Student: The target is a DUF6984 domain-containing protein from Bacteroidota: MAERREVREEELVLVKHLIQLGGENPSDFELPMMVDDYENAVMGSINFTEPEKSPYKGDIVQVVYRDVDRVPVVITLTKNENNEILDMDFWKKDFSKLQQYPKPEDVQIFNNNGLV

The starting binder is a nanobody, numbered sequentially along its chain: QVQLVESGGGLVQPGGSLRLSCAASGFTISNYALGWFRQDPGKEREFVAALNAPLDSTAYADSVKGRFTISRDNAKNTLYLQMNNPKPEDTAVYYCARLFTSDPETIGDYDAYWGQGTQVTVSS

Where do they meet?

Tutor: The structures and binding outcomes here are all computer predictions, not measurements. The nanobody covers target strands carrying D59, Q62, V74, T76 and W91, plus adjoining loops. CDR1 lies by target Y56 and D59, CDR2 by V74, K93 and F95, and CDR3 by Y38, V42 and M43.

Student: The first candidate edits the binder from P to I at position 54 and S to A at position 102. What happens?

Tutor: P54 rests on target V74 and F110, while S102 hydrogen-bonds to the backbone of target V42 and M43. Predicted affinity is far lower, and the binder cannot be placed reliably. Losing proline's rigidity or serine's hydroxyl could be responsible. The start remains the working design.

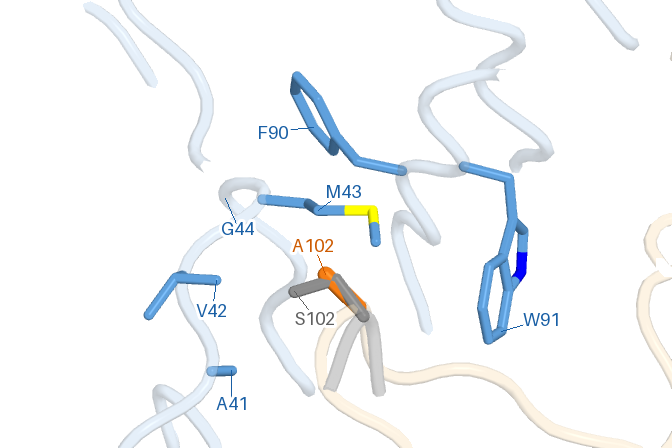
S to A at position 102 near target V42 and M43, with the old side chain gray, the new one orange and target residues blue. The close-ups each come from a single predicted structure, whose polar contacts are dashed; the description keeps to bonds found in a majority of the models.

Student: What about N to T at position 31?

Tutor: This CDR1 residue makes a backbone hydrogen bond with target Q62. The modelled interface improves, so the edit is carried forward. The pose shifts, and T31 hydrogen-bonds to target D59 and touches T76, although binder Y32 loses its hydrogen bonds. Threonine's hydroxyl and methyl may suit this partly polar patch.

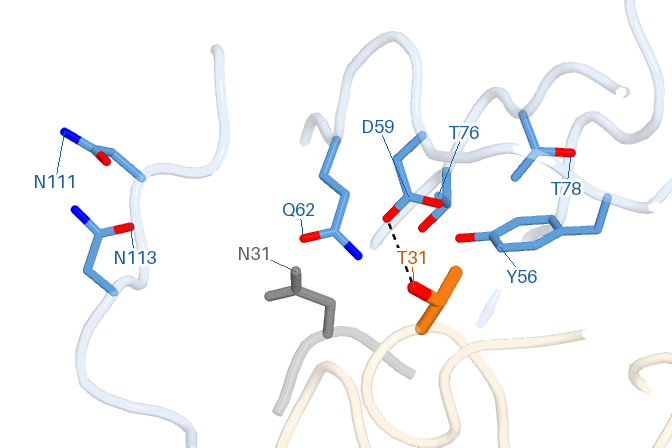
N to T at position 31, with target D59, Q62 and T76.

Student: And A to R at position 50?

Tutor: A50, in CDR2, sits against target F95. The candidate scores far below the working design, with no dependable placement. A long, charged side chain probably cannot fit beside that ring.

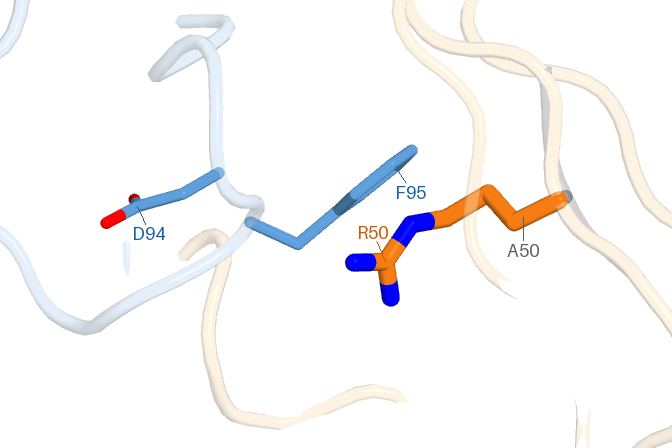
A to R at position 50, laid onto the earlier design's pose beside target D94 and F95.

Student: How does A to V at position 33 fare?

Tutor: A33, in CDR1, touches target W91 and F95. The candidate is predicted to bind more tightly and becomes the working design. V33 contacts only W91, and a little extra hydrophobic bulk may suit that ring. The pose shifts again: binder Y32 regains its hydrogen bond to target Y56, and T31 trades packing on D59 and T76 for a backbone bond to Q62.

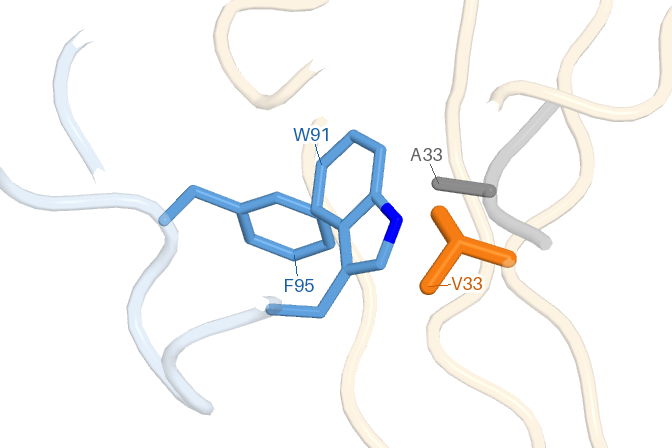
A to V at position 33, with target W91 and F95.

Student: Suppose we combine N to L at position 52 and T to P at position 101?

Tutor: N52, in CDR2, lies against target F95, and T101, in CDR3, against Y38. The result is a large predicted loss. Both replacements touch more of the target, including W91, but binder A50 loses F95. Leucine may crowd its neighbours, or proline may distort the loop.

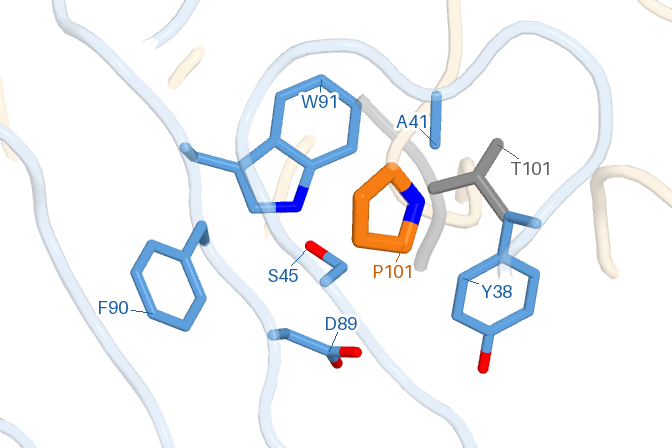
T to P at position 101, with target Y38, S45, D89 and W91.

Student: What of F to L at position 100 with P to L at position 104?

Tutor: Within CDR3, F100 contacts target Y38, and P104 contacts W91 and F95. Predicted affinity is higher, and both edits are kept. L100 still meets Y38, L104 only grazes its partners, and binder Y32 picks up target T78. The contacts don't clearly explain the gain or which edit supplies it.

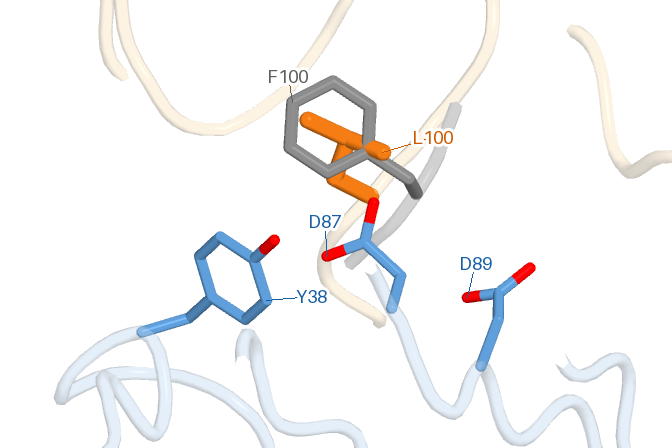
F to L at position 100, with target Y38, D87 and D89.

Student: And V to Y at position 33?

Tutor: V33 leans on target W91. The modelled interface deteriorates sharply. Tyrosine adds contacts with target M43 and F95 and a hydrogen bond to the K92 backbone, but binder F27, Y32 and P54 all lose contacts. The ring probably takes more room than this spot allows.

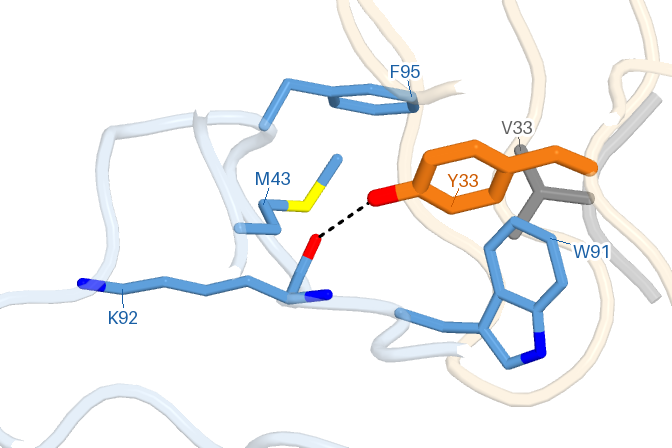
V to Y at position 33, with target M43, W91, K92 and F95.

Student: What does Y to I at position 32 do?

Tutor: Y32 hydrogen-bonds to target Y56 and D59 and lies across T76 and T78. This candidate is predicted to bind far more weakly. Isoleucine makes no lasting contact, presumably because it lacks tyrosine's reach and hydroxyl.

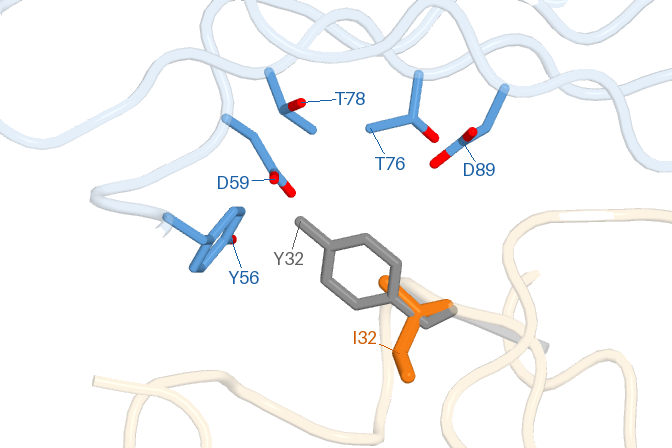
Y to I at position 32, with target Y56, D59, T76 and T78.

Student: How about T to G at position 106 and D to S at position 111?

Tutor: These CDR3 residues just brush the target, T106 at N40 and D111 at Y38. Predicted affinity is about the same, so the working design stands. G106 has no stable contact, S111 settles against Y38, and small gains and losses elsewhere may cancel.

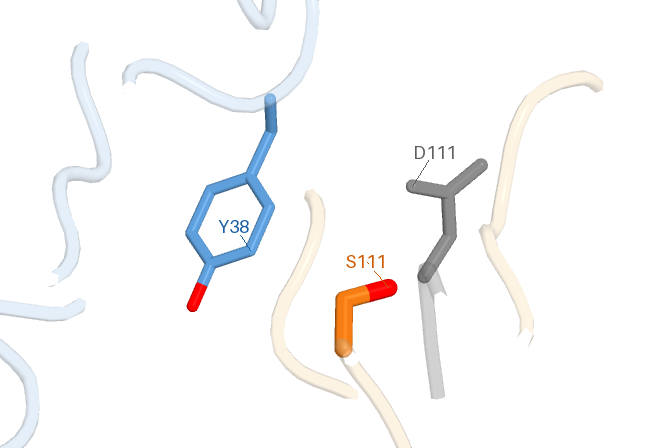
D to S at position 111, with target Y38.

Student: And S to N at position 102?

Tutor: S102 hydrogen-bonds to the backbone of target V42 and M43 and touches M43 and W91. The candidate scores below the working design. Asparagine keeps the packing but loses the hydrogen bonds, suggesting that they need serine's short geometry.

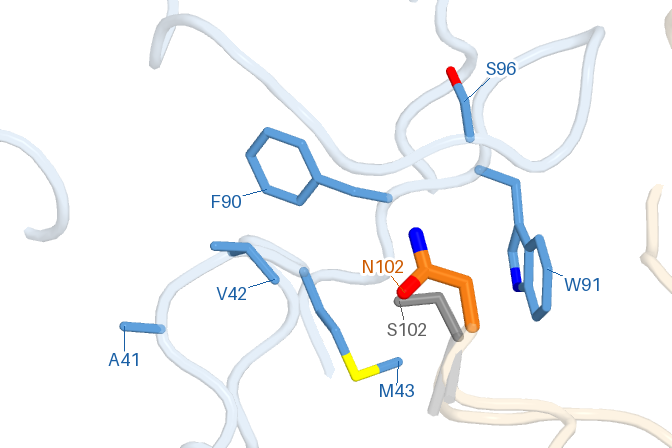
S to N at position 102, with target V42, M43 and W91.

Student: Take F to A at position 27, T to L at position 31, L to R at position 51 and D to E at position 103.

Tutor: F27 contacts target Y56, T31 bonds to Q62 through its backbone, L51 grazes F95, and D103 touches N40. Together the edits bring a large predicted loss. L31 keeps the backbone bond and E103 skims the target, but A27 and R51 hold no contact. Weaker aromatic packing around Y56 may contribute, though no edit is isolated.

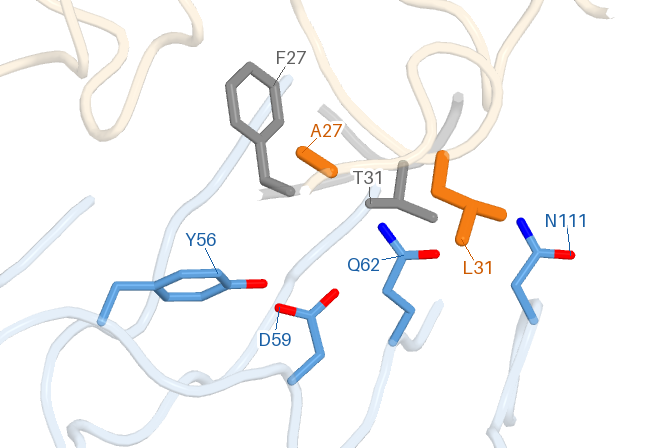
T to L at position 31 and F to A at position 27, with target Y56, D59 and Q62.

Student: What about N to T at position 52?

Tutor: N52 rests against target F95. Predicted affinity is much lower, and the binding pose becomes uncertain. Threonine branches near the backbone and may disturb CDR2's shape, but no contacts are available to confirm that.

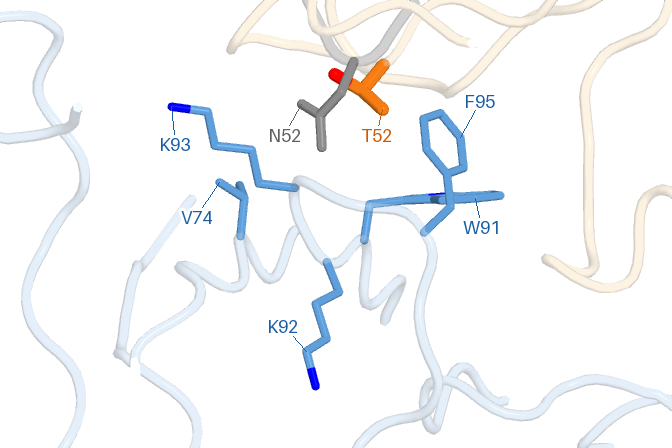
N to T at position 52, with target W91, K92, K93 and F95.

Student: And T to S at position 106?

Tutor: T106 only skims target N40. The modelled interface is essentially unchanged. Serine makes no persistent contact, so the lost methyl apparently matters little.

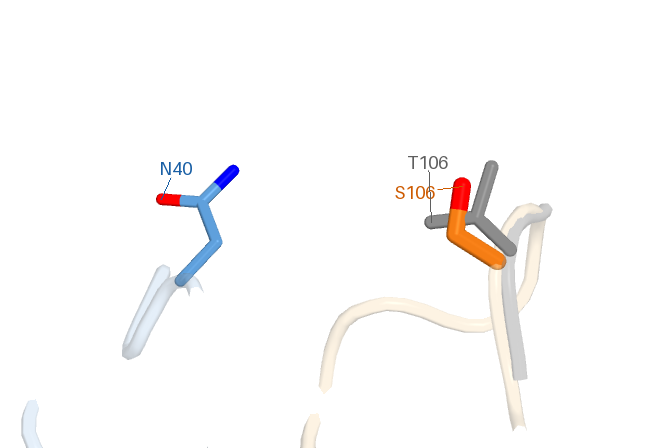
T to S at position 106, with target N40.

Student: What comes of S to I at position 102?

Tutor: S102 supplies those hydrogen bonds to the target's V42 and M43 backbone. The candidate is predicted to bind much more weakly. Isoleucine touches target A41, V42, M43 and W91, but its side chain cannot hydrogen-bond. As with asparagine, packing seems a poor substitute.

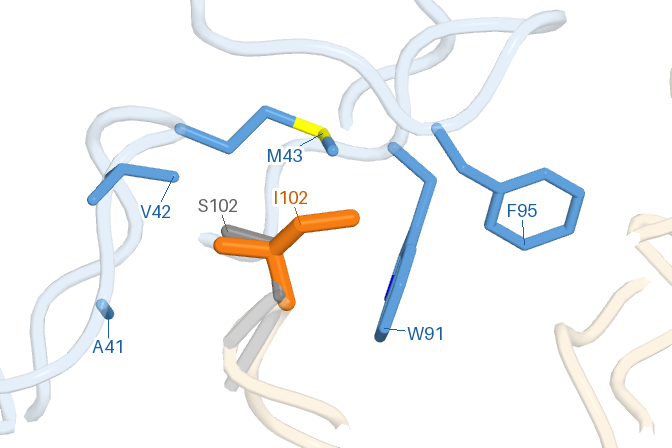
S to I at position 102, with target A41, V42, M43 and W91.

Student: And T to V at position 106?

Tutor: Again, only a faint contact with target N40 is involved. It scores level with the working design, which stays. Valine has no regular partner either, so threonine's hydroxyl also looks dispensable.

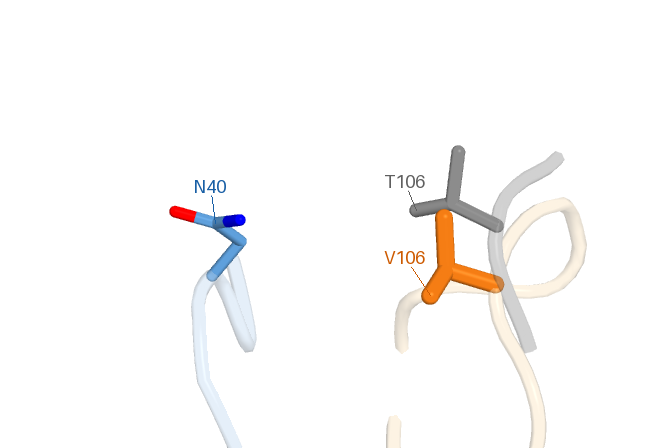
T to V at position 106, with target N40.

Student: Consider F to W at position 27, T to R at position 31, R to P at position 98 and D to H at position 103.

Tutor: F27 and CDR3's R98 both contact target Y56, T31 bonds to Q62, and D103 touches N40. The modelled interface deteriorates greatly. W27 keeps Y56, R31 forms a salt bridge with target D59, and H103 hydrogen-bonds to the Y38 backbone. However, P98, V2 and Y32 on the binder all lose Y56, which may outweigh those additions.

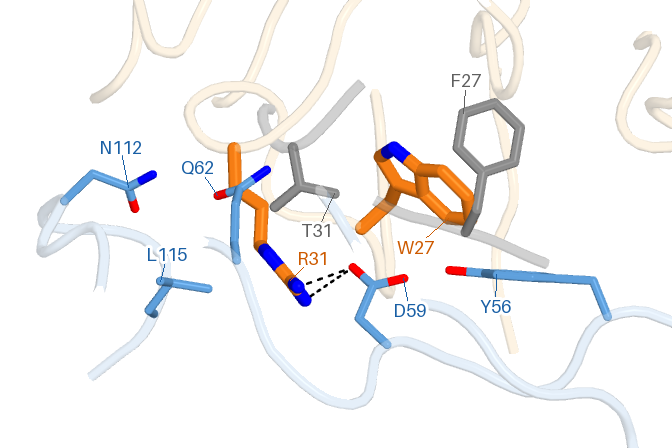
T to R at position 31 and F to W at position 27, with target Y56, D59 and Q62.

Student: What about T to G at position 101, T to G at position 106, G to L at position 108 and D to S at position 111?

Tutor: T101 contacts target Y38, T106 and D111 brush N40 and Y38, and G108 has no stable partner. This is a predicted gain, and all four edits are kept. G101 makes a backbone hydrogen bond with target D89, G106 stays clear, and L108 reaches Y38 and E39. Binder S111 and Y110 also gather around Y38. The edits at 106 and 111 were neutral as a pair, so glycine's flexibility at 101 or leucine's added surface at 108 may matter more.

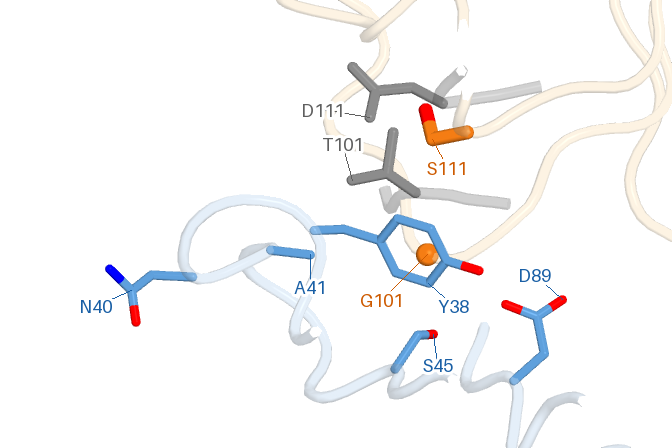
T to G at position 101 and D to S at position 111, with target Y38, N40 and D89.

Student: Which design is best overall?

Tutor: That candidate, whose predicted affinity is far higher than the start's and whose modelled interface is confident: QVQLVESGGGLVQPGGSLRLSCAASGFTISTYVLGWFRQDPGKEREFVAALNAPLDSTAYADSVKGRFTISRDNAKNTLYLQMNNPKPEDTAVYYCARLLGSDLEGILDYSAYWGQGTQVTVSS

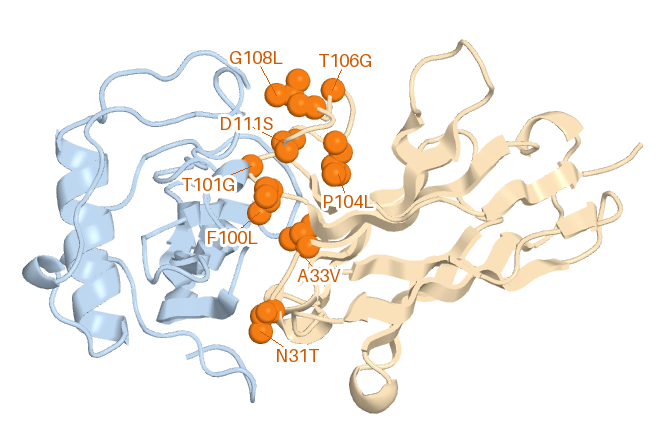
The final complex, with the target pale blue, the binder pale orange and side chains that differ from the start as orange spheres.

Student: So what does this target want from a binder?

Tutor: The predictions favor tyrosine at binder position 32, bridging target Y56 and D59, with F27 and R98 also around Y56 and threonine at 31. Against target W91 and F95, they favor compact residues: valine at 33, alanine at 50 and asparagine at 52. P54 and L55 cover the hydrophobic patch at target V74 and F110.

In CDR3, the favored combination puts leucines at 100 and 108 and serine at 111 around target Y38, glycine at 101 by D89, and leucine at 104 by W91 and F95. Serine is preferred at 102, although its hydrogen bonds are not evident in the final model, while 106 tolerates several small residues.

The predictions argue against bulky side chains at 33 and 50, replacing Y32, N52 or S102, and adding contacts at the expense of those around target Y56.